User: How does this starting minibinder sit on its target, acyl-coenzyme A thioesterase 13 from Petrosaviidae?

Target: MAKLTGRGSNGGATNEALREWRHHGSKLYDAFTVSGLRVDAIQPGRVLCSFTIPPRLTNASSKRMHGGAVASLVDLVGSAVFFAGGSPKTGVTVEITVSYLDAAHANEEIEIEARVLGIGETTGCVTVEVRRKGTGEVLAHGRITKYLAVSSKL

Binder: QVITINHRFDLNNPIQRRFLEELLRVIGKIYEKYGDSEDTYNFSNYLLYSLQYAFAIGDLDEAREVIEEAREFA

Folding the sequences together gives this model.
């Protein structure tokens, strides 16, 4: 499942996994999306990243970032903060909801900030805010709810 | 305006089910070709979210484009 989980010290292992994305040069990785994602801060219950939108993640005519790429960043950074928030267990995503407020375009720099809302015994919830870096304008807002440790016990 | 999408497939919708089944089949071939790695996992999630987004905005042409993109890598 997510390689951003359970790797040791809460800041080091997650940060290392995120940094490794930008190094891989495979054609698959270039077509996917997070080459160039940078981790700016990892704190208990909070992860902040920066990302420069490559043209390959945008609609060719409008240059707007694909909604699926936005959702992928929400999932990825949100999952990282979920485990940085102290979840000891592998979970399954019950819900990922994204509100799209405005679009970012090719070559713009965005921030992705994830925060824990709460982690209980069986459920956890995090929020993710996607902003245009220069202005702070909120472009998208996501919410991820997970059931903890249910994939191995039914 | 603000668009809010709960990224979940509607498996009671036979069109969505058919597209999802095909995408999962192609993702299986992508795993065979590239192996089980972070890159393969992240690309597969991108494809799934892209299909969900296409259905949420009601754009079947975009949904077909997601399948075509996946096939190019398989």
């Amino acid at each position: 499942m997510a390689k951003l989980t359970g790797r040791g010290s809460n800041g080091g292992a997650t940060n290392e996994a995120l940094r490794e994305w930008r190094h891989h040069g495979s054609k698959l990785y270039d077509a996917f999306t997070v080459s160039g994602l940078r981790v700016d801060a990892i704190q208990p219950g909070r992860v902040l990243c920066s990302f420069t939108i490559p043209p390959r993640l945008t609609n060719a005519s409008s240059k707007r970032m694909h909604g699926g790429a936005v959702a992928s960043l929400v999932d990825l950074v949100g999952s990282a903060v979920f485990f940085a928030g102290g979840s000891p267990k592998t979970g399954v995503t019950v819900e990922i909801t994204v509100s799209y407020l405005d679009a970012a375009h090719a070559n713009e720099e965005i921030e992705i900030e994830a925060r824990v809302l709460g982690i209980g015994e069986t459920t956890g919830c995090v929020t993710v805010e996607v902003r245009r870096k220069g202005t702070g304008e909120v472009l998208a807002h996501g919410r991820i709810t997970k059931y903890l440790a249910v994939s191995s016990k039914l | 305006q603000v668009i809010t999408i709960n990224h979940r497939f509607d498996l009671n919708n036979p069109i969505q089910r058919r597209f999802l089944e095909e995408l999962l089949r192609v993702i299986g071939k992508i795993y065979e070709k590239y192996g089980d790695s972070e890159d393969t996992y992240n690309f597969s999630n991108y494809l799934l979210y892209s299909l969900q987004y296409a259905f949420a905005i009601g754009d079947l042409d975009e949904a077909r484009e997601v399948i075509e993109e996946a096939r190019e890598f398989a």

Advisor: Binder residues 3 to 6 form a strand alongside target strand E95 to Y100, with H7 just beyond. The binder's second helix lays F43, Y46, Y49 and Y53 across target L28, F32 and the G67 to D75 stretch. All structures and binding effects here come from evaluating computer models, not from measurement.

User: What does F43R do?

Advisor: Predicted binding is reduced. Binder F43 rests against target L28 and F32, while arginine keeps only F32, and binder Y34, E38 and D39 lose contacts too. A charged side chain probably suits this hydrophobic patch poorly.

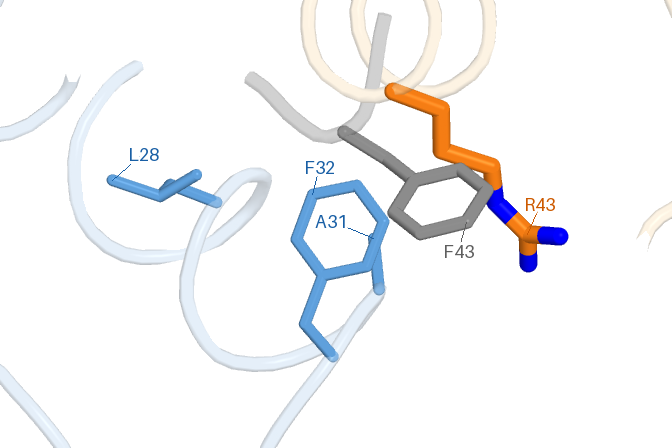
F43R near target L28, A31 and F32, with the old side chain gray, the new one orange and the target blue. Dashes in these pictures mark polar contacts in a single prediction; some don't hold up in repeat predictions, and the text doesn't count them.

User: And Y41W/Y46R?

Advisor: Predicted binding is essentially unchanged, so the starting design remains the current lead. Binder position 41 trades target M1 for R7. In the second helix, R46 gives up target F32 and L57 but reaches S72 and hydrogen-bonds to the A31 backbone. Gains and losses may cancel.

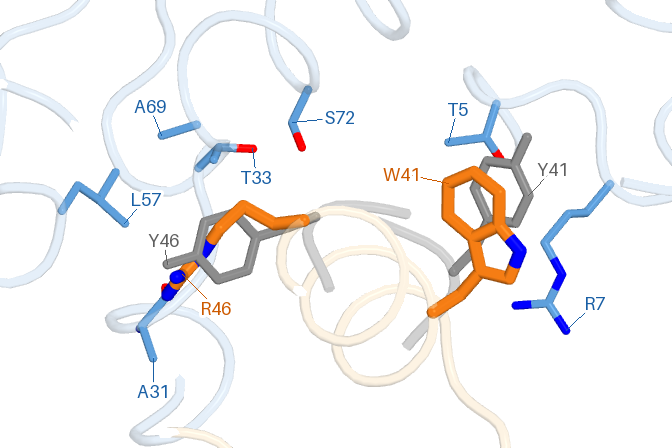
Y41W/Y46R with target R7, A31, T33 and S72.

User: What about N6V?

Advisor: Predicted binding is improved, making this the current lead. Valine replaces a hydrogen bond to target E95 with packing, and binder R8 gains a salt bridge to that glutamate. Valine's branching at the beta carbon favors strands, which may also help.

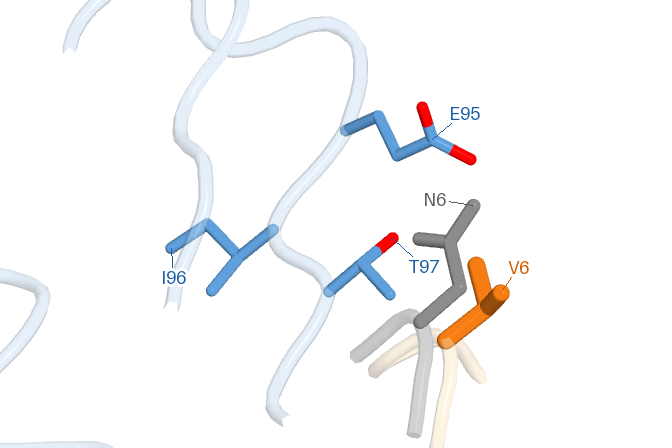
N6V beside target E95, I96 and T97.

User: How does H7F compare?

Advisor: Predicted binding is sharply reduced. Phenylalanine keeps the backbone hydrogen bond to target I96 and lies against A71, I96, V98 and Y100, but cannot form histidine's hydrogen bond to Y100. Histidine's compact, polar ring seems to fit better.

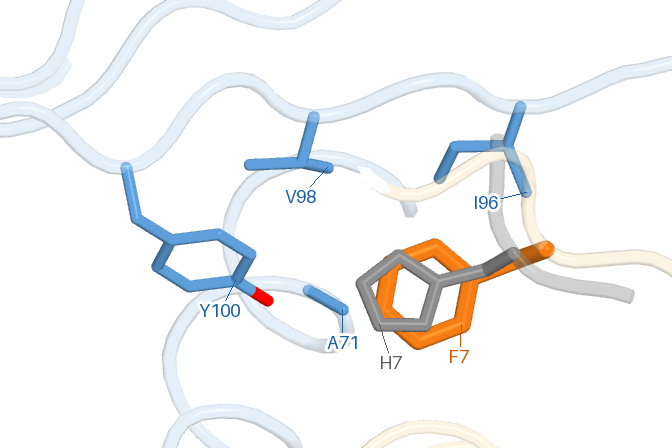
H7F among target A71, I96, V98 and Y100.

User: What happens with Y46F/Y49H?

Advisor: This design has greatly reduced predicted binding. Binder position 46 exchanges target L57 for F32 and S72. H49 still hydrogen-bonds to target D75 but no longer packs against it or I96, and binder R8 loses its salt bridge. The shorter ring may underfill the site, though either substitution could be responsible.

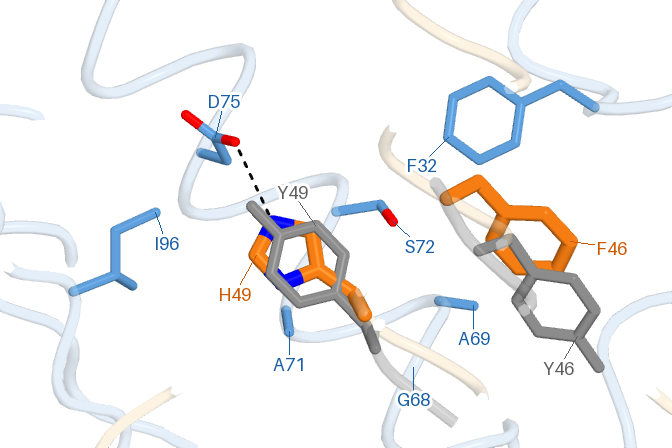
Y46F/Y49H with target F32, S72, D75 and I96.

User: And I5G/E69D?

Advisor: Predicted binding is heavily reduced, and the model cannot place the binder reliably. Binder I5 pairs with the backbone of target V98 and leans on Y100, whereas E69, in the third helix, has no lasting contact. Glycine plausibly loosens the strand, but its effect is not isolated.

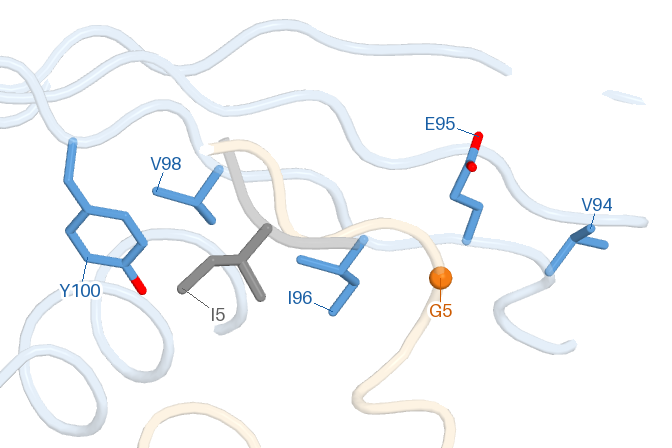
I5G, overlaid on the earlier pose, near target V98 and Y100.

User: What does S37T/E38S give?

Advisor: A large reduction in predicted binding. Neither binder residue, at the start of the second helix, steadily touches the target in the current lead. T37 now grazes target K3 and S38 packs against it, which does not explain the loss.

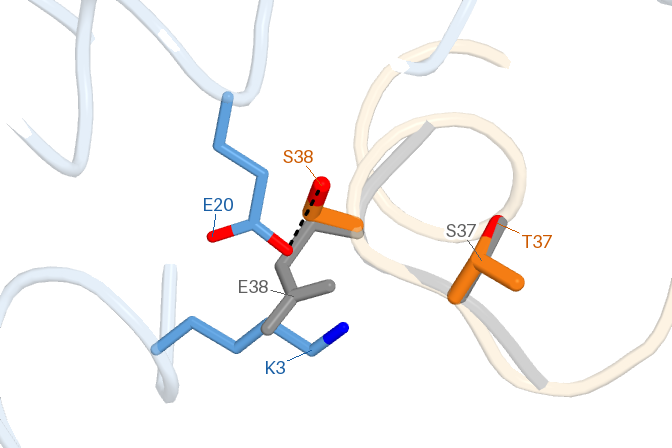
S37T/E38S near target K3 and E20, with the old binder overlaid on the new pose.

User: How about H7Y/Y41E?

Advisor: Predicted binding is reduced. Y7 retains histidine's contacts, including the hydrogen bond to target Y100, while binder position 41 goes from no stable contact to brushing target K3. Tyrosine's bulk or the new charge could be the cost.

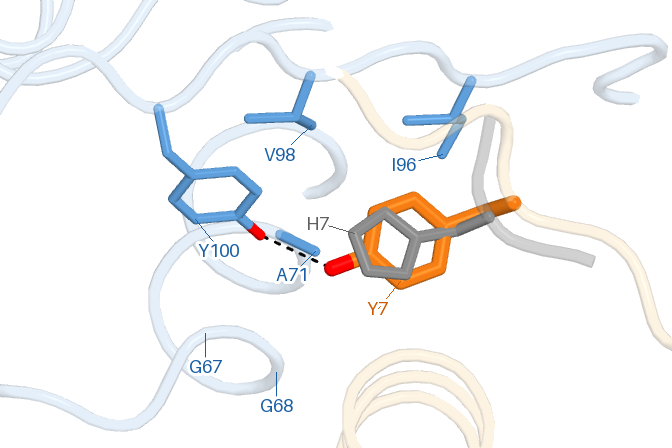
H7Y with target A71, I96, V98 and Y100.

User: And Y34R?

Advisor: Predicted binding is strongly reduced, although neither tyrosine nor arginine holds a steady target contact here. Binder Y34, in the first helix, does meet target L28 in the starting design, so it may support that patch or the binder's fold.

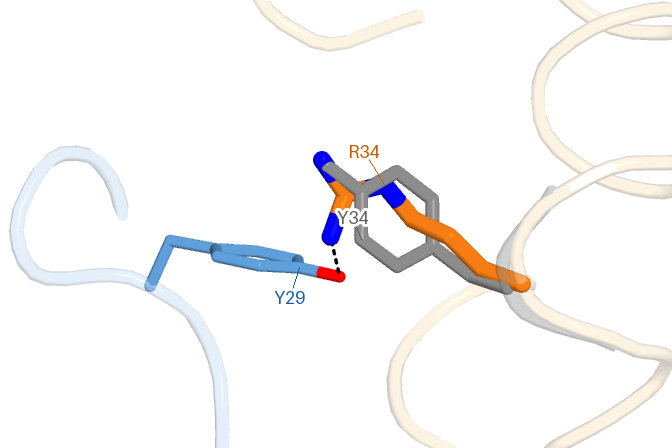
Y34R near target Y29, with the old binder overlaid on the new pose.

User: What comes of I3A/E38Q?

Advisor: The pair leaves predicted binding about the same, and the N6V design stays the current lead. A3 preserves the hydrogen bond to target Y100, which needs only backbone atoms. Binder Q38, previously without firm contacts, merely skims target M1, L4 and R7.

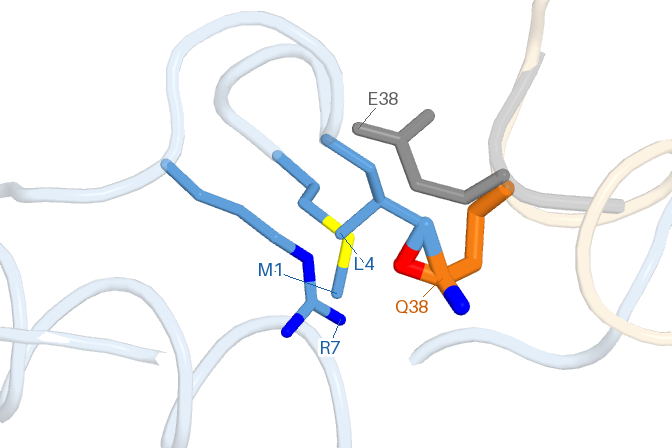
E38Q near target M1, L4 and R7, with the old binder overlaid on the new pose.

User: What about I5L/E38D?

Advisor: Predicted binding is much reduced. Binder L5 still pairs with target V98 but stops packing against Y100, and binder H7 loses its hydrogen bond to that tyrosine. D38 only brushes target M1 and R7. This design alone cannot separate the substitutions.

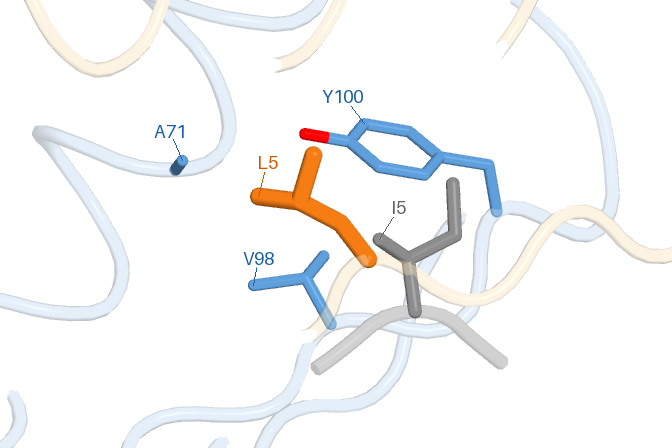
I5L beside target A71, V98 and Y100.

User: And D39N/Y46E?

Advisor: Predicted binding is severely reduced, with no dependable binding position. Binder D39 has no steady contact in the current lead, while Y46 covers target L57, G68 and A69. A short, acidic side chain may suit that nonpolar surface badly, though D39N could contribute.

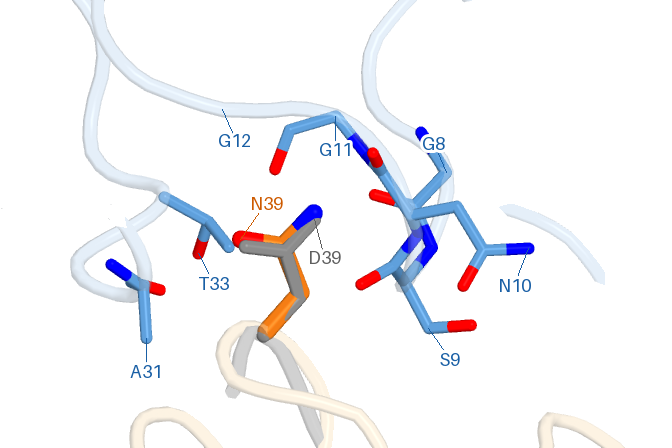
D39N, overlaid on the earlier pose, near target N10, A31 and T33.

User: What does I5L do alone?

Advisor: It greatly reduces predicted binding. Leucine keeps both the pairing with target V98 and the packing against Y100, so contacts do not account for this. Unlike isoleucine, it lacks a beta branch and may hold the strand less well.

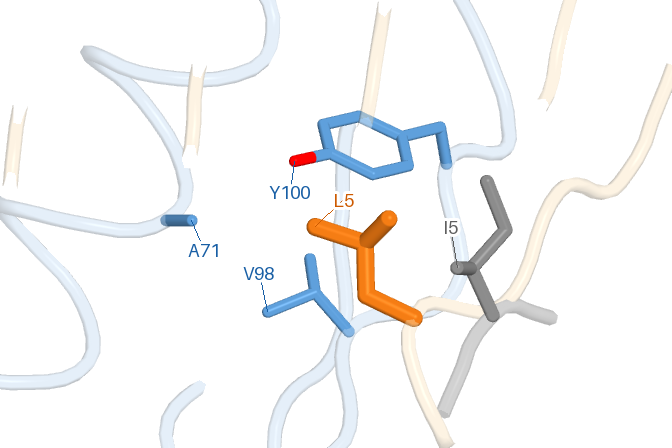
I5L with target A71, V98 and Y100.

User: And E38D alone?

Advisor: Predicted binding is effectively unchanged. Neither acidic side chain engages the target consistently. This points to leucine as the cause of the loss in I5L/E38D.

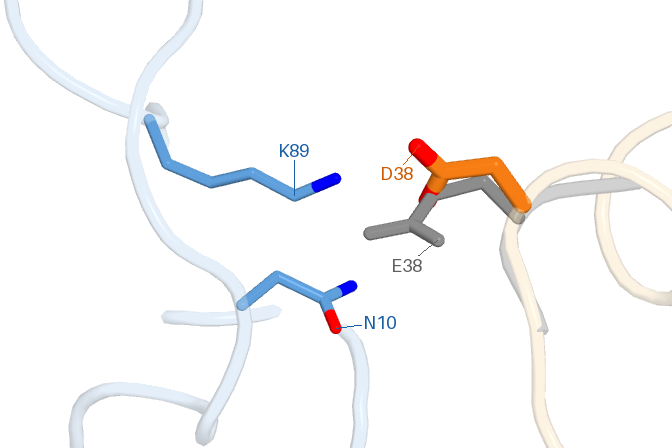
E38D near target N10 and K89, with the old binder overlaid on the new pose.

User: How does I5V/R71K fare?

Advisor: Predicted binding is improved, and this becomes the current lead. V5 keeps isoleucine's contacts with target V98 and Y100, while binder position 71, in the third helix, makes no lasting contact either way. A smaller beta-branched residue may fit the strand better, but the credit cannot be divided.

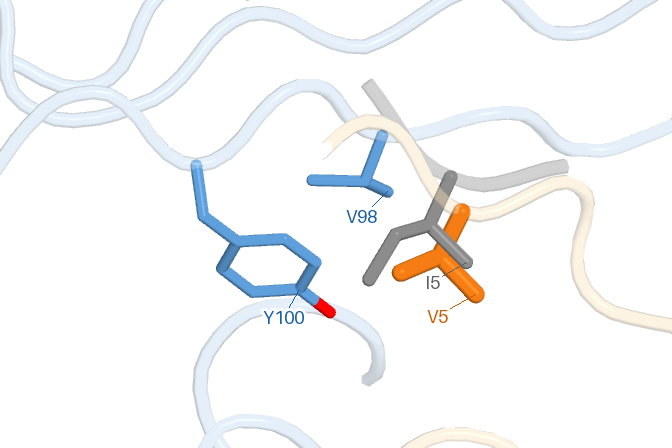
I5V beside target V98 and Y100.

User: What about V2W/E69Y?

Advisor: This design improves predicted binding and takes over as the current lead. Just before the binder's strand, tryptophan rests on target L101 as valine does, perhaps covering more of it. Binder Y69 gains a faint contact with target A31. Either could help.

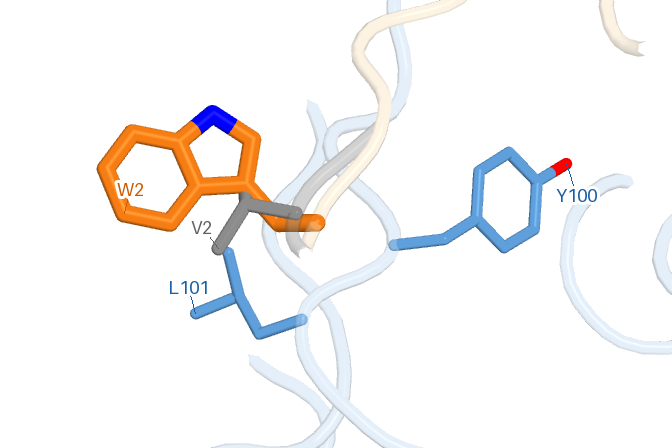
V2W near target Y100 and L101.

User: And I3R/D39A?

Advisor: Predicted binding is sharply reduced, and the binder shifts. R3 keeps the backbone bond to target Y100 but loses the packing that I3 makes there in the current lead. Binder A39 still touches target Y29 but cannot form aspartate's hydrogen bond to S26. Both losses may matter.

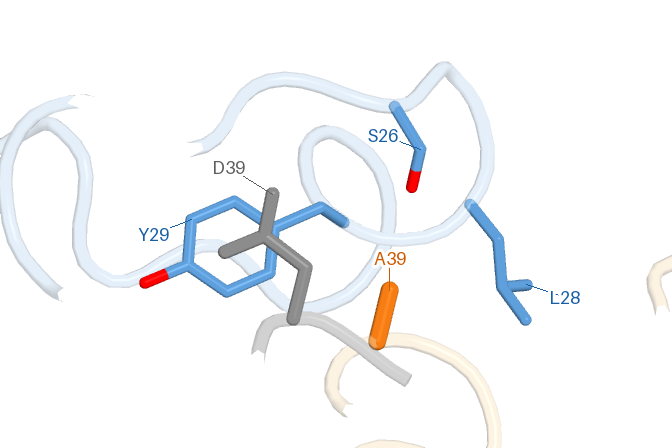
D39A with target S26, L28 and Y29.

User: What does H7L/N42I do?

Advisor: Predicted binding is reduced by a wide margin. L7 holds on to target I96 but loses A71, V98 and the hydrogen bond to Y100. Binder I42, in the second helix, keeps target F32 and adds L76. Losing histidine is the likelier cause, given H7F.

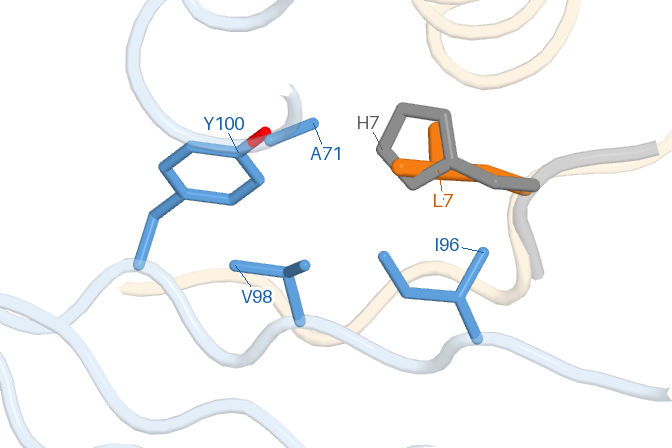
H7L among target A71, I96, V98 and Y100.

User: Which design is best overall, and what does this target want?

Advisor: The best carries V2W/I5V/N6V/E69Y/R71K, with a confidently modelled interface and greatly improved predicted binding over the start.

Its sequence: QWITVVHRFDLNNPIQRRFLEELLRVIGKIYEKYGDSEDTYNFSNYLLYSLQYAFAIGDLDEAREVIEYAKEFA

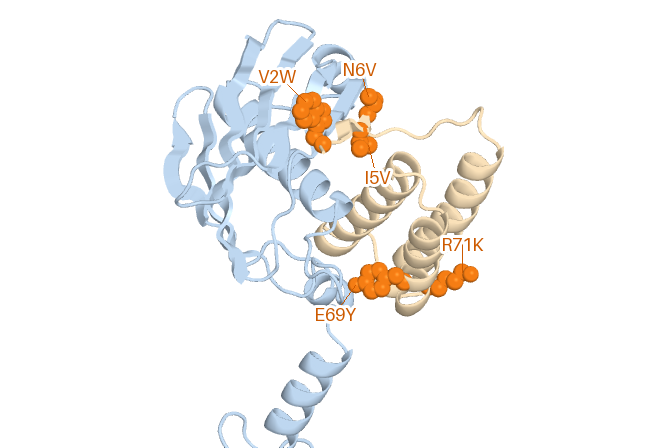
The final complex, with the target pale blue, the binder pale orange and side chains differing from the start as orange spheres.

The predictions favor a binder strand paired with target I96 to Y100, with beta-branched residues at 5 and 6 and histidine at 7 to hydrogen-bond to target Y100. In the second helix, they favor F43 on target L28 and F32, Y46 over G68 and A69, and Y49 reaching D75 and I96. Binder Y34 and D39 also appear worth keeping. W2 and Y69 are favored as a pair, and position 38 tolerates aspartate.

The predictions argue against leucine at binder position 5, phenylalanine at 7, and arginine at 34 or 43. Glycine at 5, tyrosine or leucine at 7 and glutamate at 46 also look unfavorable, though each appears only alongside another substitution.